The target is a DUF3298 domain-containing protein from a Bacteroidales bacterium, possibly just one domain of it.

Target sequence: MSYETVKNYVLDLSSGELMSEGDIFSAGYDLALRPILQNALLEANDVKSIQELEDLGFFGVDEIMPNKNFLITDKGITYTFNKGEYSAYQLQIPQVFIPYPAVRSLLRENSIVSKLFRQQ

Starting nanobody, numbered sequentially along the chain: QVQLVESGGGLVQAGGSLRLSCAASGRTFITYNMGWFRQAQGKEREFVATITADDDSTYYTNSVKGRFTISRDDATNTVYLQMNSLKPEDTAIYYCAARRFGIGRYSTEPSDYNYWGQGTQVTVSS

Predicted structure:
């Protein structure tokens, strides 16, 4: 079996260091992001329930966690979940886009992401 | 679940300009990649331009690059195609399309797009 994987890195050009989820989100974000990630997966697959996701070949979505495999953009944050994390290998690699308004309450103040959101 | 309605087509002389609009309905518009396709009589529908949901990145087919500009306004759920320096070969029905966010930042294949408008005719006379 062969498949591709995606690993994303976010570099802070001012410091030269890689950014982590903890640099972006306030404490407790892993549990707070769960319903947001679940909803983003439902929307990305045009279904309305986790059971429907399971019918498509997803698994473990009721326990989904942010996986550090993210990118930040002008308008939001993307997550990529490689095959085998929450989906069967025959599915296209799941990727979701979360607009900043959906995570506004979870963003750290004065982070680079908060500055990007304010510029919108 | 996304409805798309194009407008702004018409007859224009070569060298002229037109601006197409695509009004989208639905709260999820902000999470969709948007595109424009066109179909000349007797030909297959072909890719024109796309704009991404996450950062407004754009990609154009070579024949329109530098002449056409795609843009989006998430506040009004509208996508635009500004068409400058029009040529007779730009004559076609132009379609707005929406694609769910996912791997493959840009897609030029009509089959990758989930929702389509009815089309608006652009005719460029010589």
């Amino acid at each position: 079996m062969s498949y591709e994987t995606v690993k994303n890195y976010v570099l802070d050009l001012s410091s030269g260091e890689l950014m982590s989820e903890g640099d972006i989100f306030s404490a407790g974000y892993d549990l707070a992001l769960r319903p947001i990630l679940q909803n983003a997966l439902l929307e990305a697959n045009d279904v309305k329930s986790i059971q429907e996701l399971e019918d498509l070949g997803f698994f473990g979505v009721d326990e989904i966690m942010p996986n550090k495999n993210f990118l930040i953009t002008d308008k939001g944050i993307t997550y990529t979940f490689n095959k085998g994390e929450y989906s069967a290998y025959q599915l296209q690699i799941p990727q979701v886009f979360i607009p900043y308004p959906a995570v506004r309450s979870l963003l750290r103040e004065n982070s680079i992401v908060s500055k990007l959101f304010r510029q919108q | 679940q996304v409805q798309l309605v194009e407008s702004g087509g018409g007859l224009v002389q070569a060298g002229g300009s037109l601006r197409l609009s695509c009004a989208a309905s639905g709260r999820t518009f902000i999470t969709y990649n948007m595109g424009w396709f066109r179909q000349a009589q007797g030909k297959e529908r072909e890719f024109v331009a796309t704009i991404t949901a996450d950062d407004d990145s754009t990609y154009y087919t070579n024949s329109v690059k530098g002449r056409f500009t795609i843009s989006r306004d998430d506040a009004t759920n509208t996508v635009y195609l500004q068409m400058n320096s029009l040529k007779p070969e730009d004559t076609a029905i132009y379609y707005c399309a929406a694609r769910r966010f996912g791997i493959g930042r840009y897609s030029t294949e009509p089959s990758d797009y989930n929702y389509w408008g009815q089309g608006t005719q652009v005719t460029v006379s010589s």

All structures and binding outcomes here are computer predictions, not measurements.

## Trial 1: Asp55Tyr

In the binder's CDR2 loop, Asp55 rests against the target's Thr73. What does Asp55Tyr, which puts an aromatic ring there, do?

The modelled interface deteriorates, and the starting sequence remains the working design. The variant cannot be placed reliably on the target, so we can only infer that the ring is too bulky or the charge is missed.

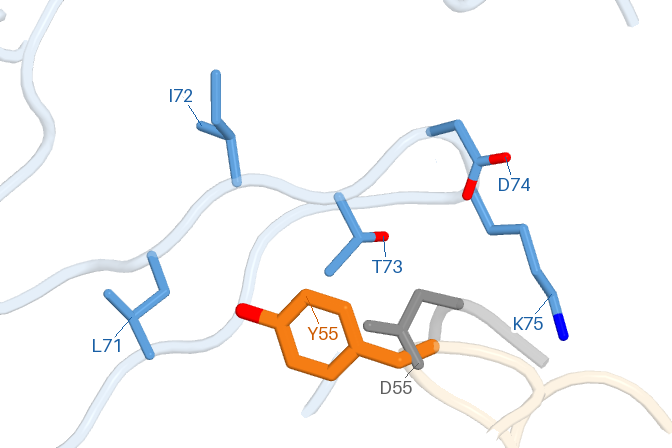
Asp55Tyr near target residues Leu71 to Lys75, with the old side chain gray, the new one orange and the target's residues blue. In every panel, a dashed line is a polar contact in that particular model; the text counts only contacts that most of the models share.

## Trial 2: Ala53Val and Gly102Tyr

CDR2's Ala53 touches the target's Phe97 and hydrogen-bonds through its backbone to Lys75, while CDR3's Gly102 grazes the target's Gln95. How do Ala53Val and Gly102Tyr fare together?

The pair makes the modelled interface deteriorate and is dropped. No dependable binding geometry emerges. Both mutations add bulk, and either could cause crowding.

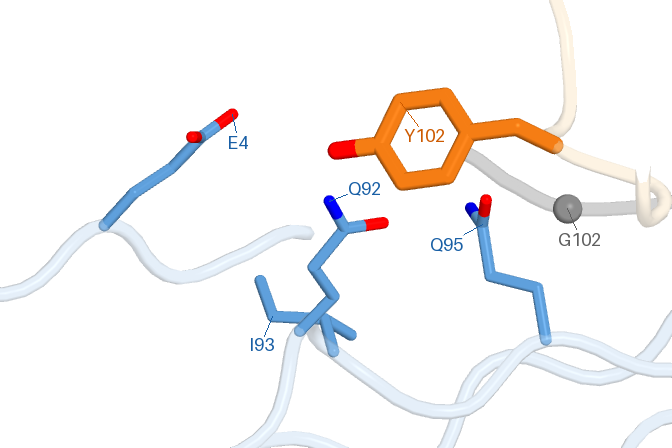
Gly102Tyr with the target's Glu4, Gln92, Ile93 and Gln95.

## Trial 3: Gly102Ala

What if Gly102, at the fringe of the target's Gln95, gains only a methyl group through Gly102Ala?

The modelled interface is essentially unchanged, and glycine stays. Alanine also just brushes Gln95. Elsewhere contacts are traded: the binder's Thr28 gains a hydrogen bond to the target's Glu43, for example, while its Phe101 loses touch with Gln95. A methyl seems to fit without adding much.

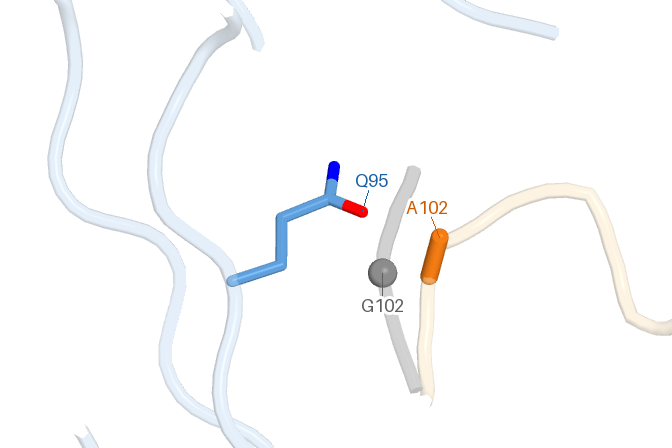
Gly102Ala beside the target's Gln95.

## Trial 4: Gly104Asn

Gly104 in CDR3 has no consistent contact with the target. What follows from Gly104Asn?

The modelled interface improves greatly, and this becomes the working design. Asn104 only skims the target's Gln92, and the binder's Asp54 loses some contact with Thr73, so contacts do not explain the gain. Replacing a flexible glycine may steady the loop.

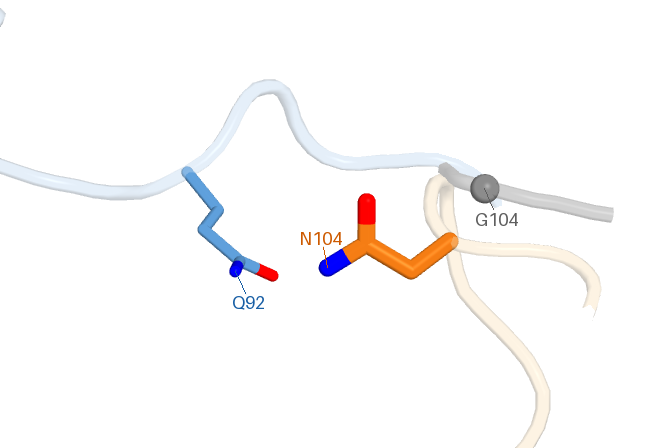
Gly104Asn beside the target's Gln92.

## Trial 5: Thr31Met and Ile103Pro

CDR1's Thr31 lies against the target's Phe97 and Pro99, and CDR3's Ile103 against its Gln95. What happens with Thr31Met and Ile103Pro?

Together they cause the modelled interface to deteriorate, and neither is kept. Met31 reaches the target's Ala40 and Glu43 and retains Pro99, but leaves Phe97. Pro103 makes only faint contact with Ile93 and Gln95. Either the shifted CDR1 contacts or proline's constraint on the backbone could be responsible.

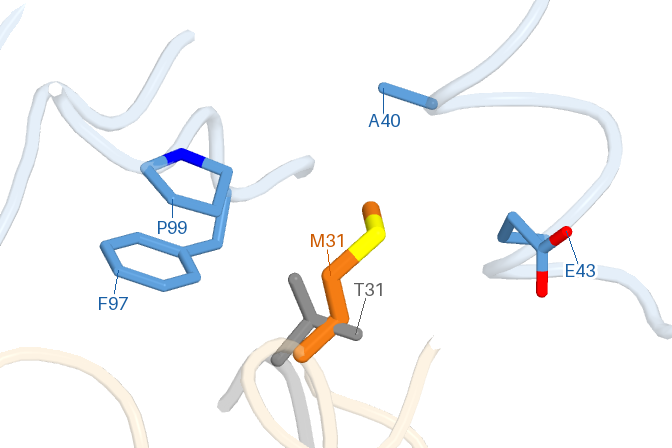
Thr31Met with the target's Ala40, Glu43, Phe97 and Pro99.

## Trial 6: Ala53Tyr and Asp55Glu

The binder's Ala53 meets the target's Lys75 and Phe97, and its Asp55 meets Thr73. How does CDR2 respond to Ala53Tyr with Asp55Glu?

The modelled interface deteriorates sharply, so both are discarded. The variant's position on the target is uncertain. Every variant so far that enlarges either residue has lost ground, suggesting limited room, though neither mutation is isolated here.

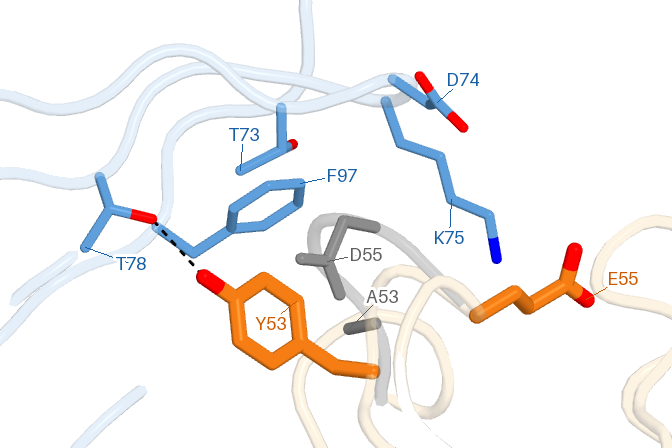
Ala53Tyr and Asp55Glu with the target's Thr73, Asp74, Lys75, Thr78 and Phe97.

## Trial 7: Asp56Gln and Tyr115Lys

CDR2's Asp56 forms a salt bridge with the target's Lys75, and CDR3's Tyr115 lightly touches the target's Asp46. What comes of Asp56Gln and Tyr115Lys, one removing a negative charge and the other adding a positive one?

A large deterioration of the modelled interface follows, and the working design stands. No trustworthy arrangement is predicted. Neutral glutamine cannot form the salt bridge, a plausible cause, but lysine may also contribute.

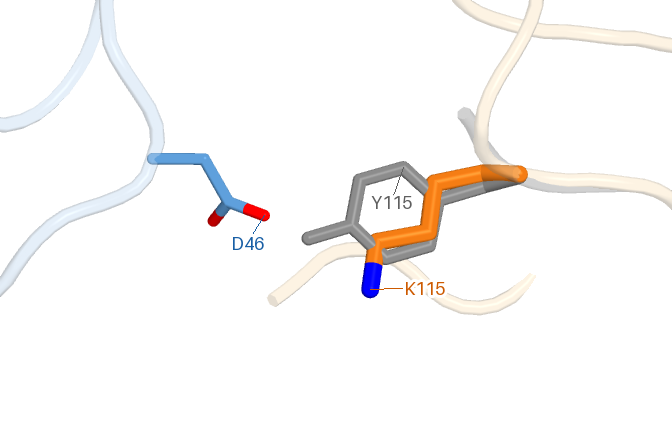
Tyr115Lys near the target's Asp46, with the variant overlaid on the earlier design's pose.

## Trial 8: Arg100Trp

In CDR3, Arg100 lies along the target's Ala44, Asn45 and Asp46, hydrogen-bonding to the Ala44 backbone and forming a salt bridge with Asp46. What is the effect of Arg100Trp?

Here the modelled interface deteriorates severely, and arginine stays. The variant finds no convincing fit. Tryptophan is rigid and uncharged, so it probably suits this acidic, polar spot poorly.

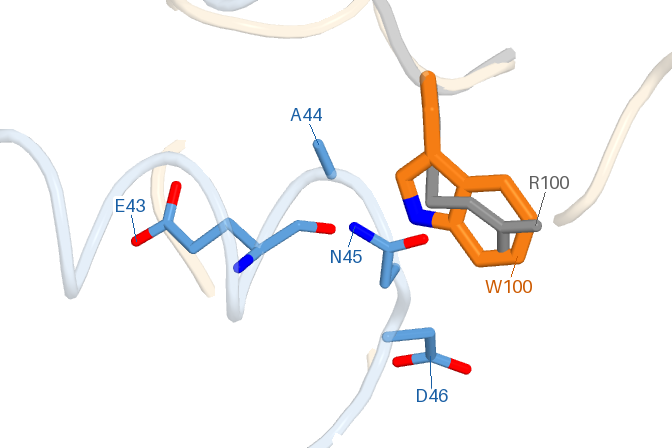
Arg100Trp with the target's Glu43, Ala44, Asn45 and Asp46.

## Trial 9: Asp56Gln

What does Asp56Gln do alone to the binder residue that pairs with the target's Lys75?

Again the modelled interface deteriorates greatly, and the mutation is dropped. The complex is too uncertain for contacts to be read, but the lost charge and added length are likely causes. This mutation could account for trial 7 by itself, leaving the effect of Tyr115Lys unknown.

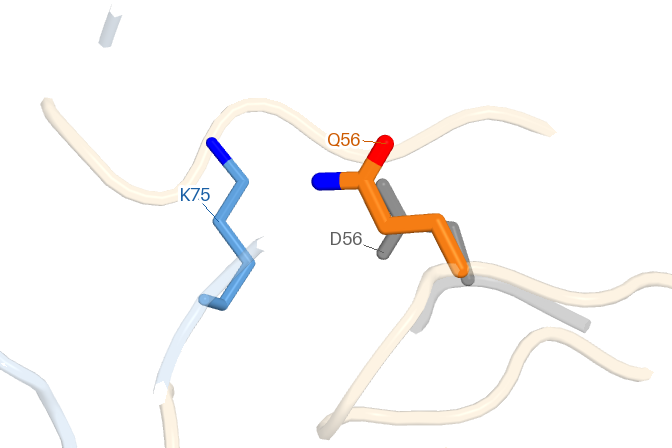
Asp56Gln beside the target's Lys75.

## Trial 10: Thr28Lys and Ile30Leu

In CDR1, Thr28 has glancing contact with the target's Glu43, and Ile30 sits against its Pro99. Where do Thr28Lys and Ile30Leu take the design?

The modelled interface improves, and both join Asn104 in the working design. Lys28 lies more fully against Glu43, while Leu30 keeps the contact with Pro99. A longer, positive side chain plausibly suits the glutamate, although no salt bridge appears and leucine may share the credit.

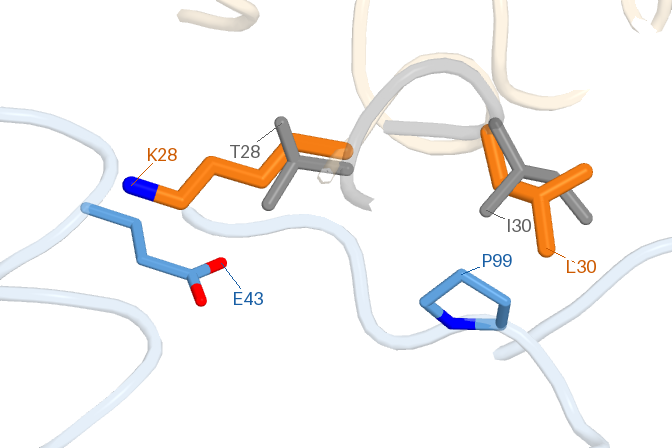
Thr28Lys and Ile30Leu with the target's Glu43 and Pro99.

## Trial 11: Tyr115Asp

The binder's Tyr115 just reaches the target's Asp46. What happens when Tyr115Asp makes it short and acidic?

This improves the modelled interface and is carried forward. Asp115 has no lasting contact with the target, so the reason is unclear. The effect may be indirect, perhaps through the shape of CDR3.

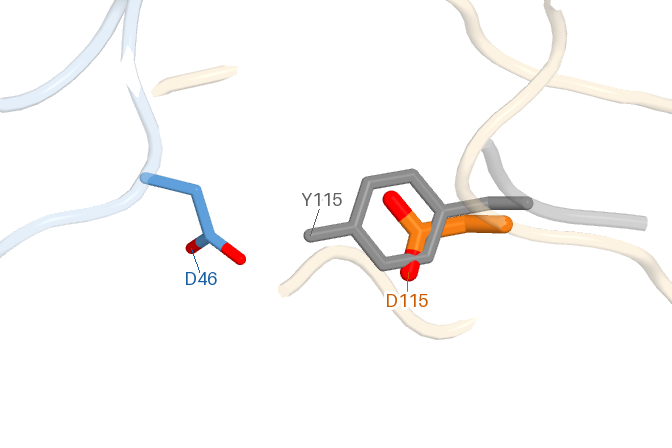
Tyr115Asp with the target's Asp46.

## Trial 12: Phe101Tyr and Ile103Leu

CDR3's Phe101 nestles against the target's Thr78, Gln95, Val96 and Phe97, with the binder's Ile103 also on Gln95. How do two conservative mutations, Phe101Tyr and Ile103Leu, play out?

The modelled interface deteriorates markedly, and both are set aside. Tyr101 keeps the same neighbors, and Leu103 adds the target's Gln92 and Ile93. These broader contacts do not explain the loss, though the new hydroxyl or leucine's different branching might.

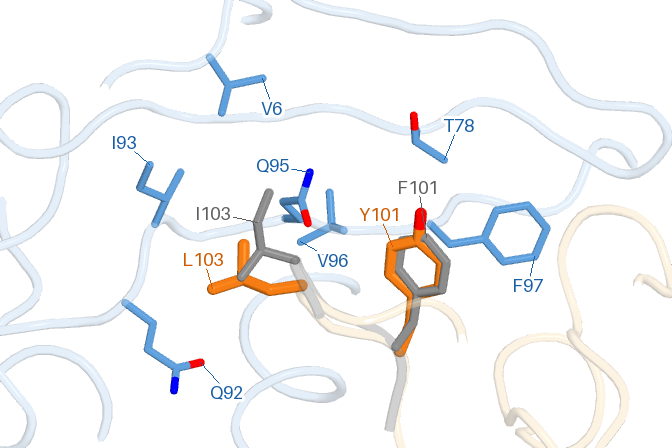
Phe101Tyr and Ile103Leu with the target's Val6, Thr78, Gln92, Ile93, Gln95, Val96 and Phe97.

## Trial 13: Thr31Asn

The binder's Thr31 now rests on the target's Pro99. What does Thr31Asn, similar in size but more polar, bring?

It brings a steep deterioration of the modelled interface, so threonine remains. The variant has no well-defined placement. Threonine's compact, branched shape may suit the proline ring, which would also fit the loss in the trial containing Met31.

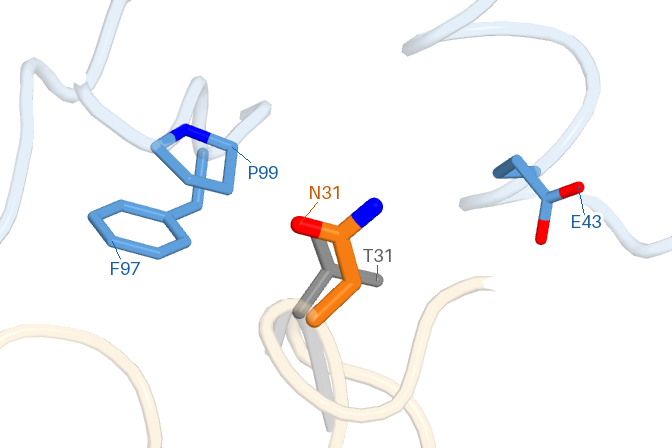
Thr31Asn with the target's Glu43, Phe97 and Pro99.

## Trial 14: Asp54Arg and Ile103Val

CDR2's Asp54 touches the target's Phe97 and hydrogen-bonds through its backbone to Thr73, while CDR3's Ile103 leans on Gln95. What results from Asp54Arg with Ile103Val?

The modelled interface deteriorates heavily, and neither is adopted. No reliable complex is predicted. Arginine brings bulk and positive charge to a loop that binds the target's Lys75, making it a suspect, but the shorter valine cannot be cleared.

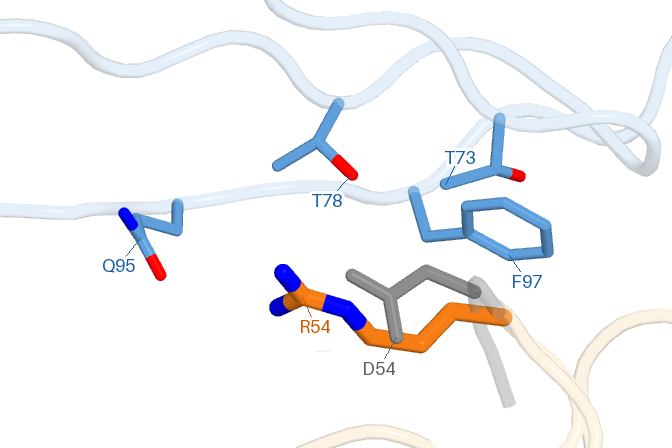
Asp54Arg with the target's Thr73, Thr78, Gln95 and Phe97.

## Trial 15: Asp56Glu

Asp56Glu keeps the charge of the binder residue bridging to the target's Lys75 but lengthens it by one carbon. How does that compare?

The modelled interface deteriorates, though less than with glutamine, and aspartate is retained. Glu56 preserves the salt bridge and also presses against Lys75. Together, the two substitutions suggest that charge matters most here and that a short reach helps too.

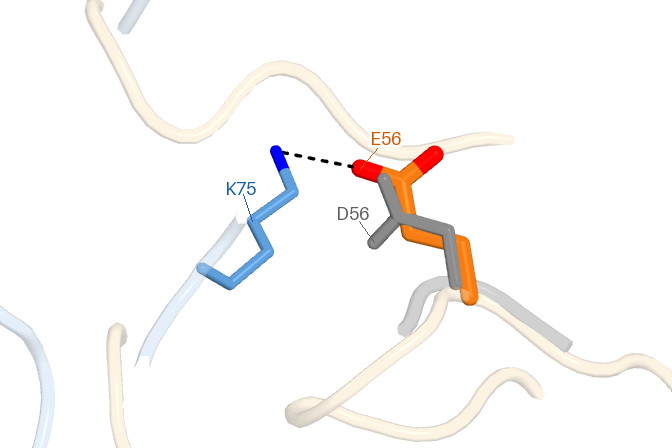
Asp56Glu beside the target's Lys75.

## Trial 16: Phe101Tyr

On its own, Phe101Tyr adds just a hydroxyl to the binder ring that contacts the target's Thr78, Gln95, Val96 and Phe97. What difference does it make?

The modelled interface deteriorates greatly, enough to account for trial 12, and phenylalanine stays. Tyr101 keeps those neighbors and even hydrogen-bonds to Gln95. As in trial 12, the binder's Asp54 gains contact with the target's Thr73 and Lys75, while Asp55 leaves Thr73. The hydroxyl may be costly to bury or may nudge the binder out of position, but the contacts do not settle this.

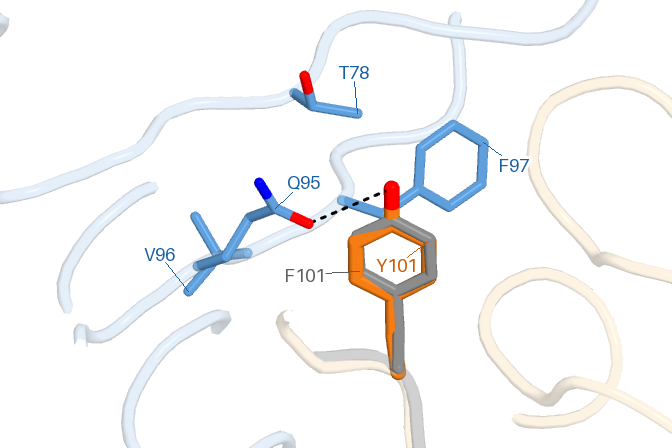
Phe101Tyr with the target's Thr78, Gln95, Val96 and Phe97.

## What the predictions favor

The best design is the working design from trial 11, carrying Thr28Lys, Ile30Leu, Gly104Asn and Tyr115Asp. Its modelled interface is much improved over the start, though predicted with only moderate confidence.

Final sequence: QVQLVESGGGLVQAGGSLRLSCAASGRKFLTYNMGWFRQAQGKEREFVATITADDDSTYYTNSVKGRFTISRDDATNTVYLQMNSLKPEDTAIYYCAARRFGINRYSTEPSDYNDWGQGTQVTVSS

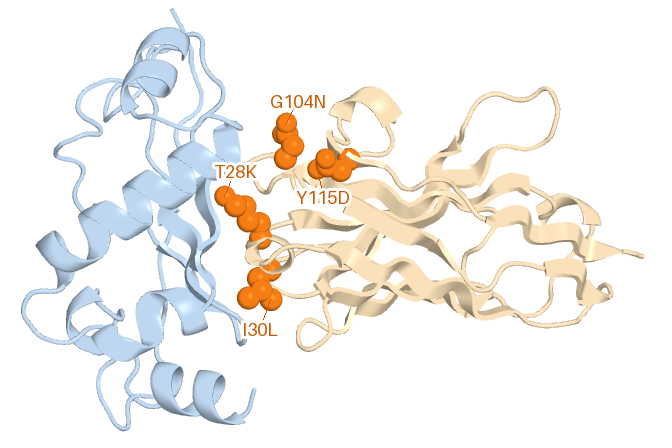
The final complex, with the target pale blue, the binder pale orange and side chains that differ from the start as orange spheres.

The predictions favor a binder that keeps three anchors: a plain phenylalanine at 101 against the target's Thr78 and Gln95 to Phe97, a short acidic residue at 56 for the target's Lys75, and arginine at 100 for its Asp46. Around these, they favor compact residues at binder positions 53 to 55 and threonine at 31. Lysine at 28 and leucine at 30, facing the target's Glu43 and Pro99, are supported as a pair. Asparagine at 104 and aspartate at 115 help despite little or no target contact.

The changes to avoid, on these predictions, are added bulk in CDR2, loss of charge at 56 or 100, asparagine at 31 and a hydroxyl on the ring at 101.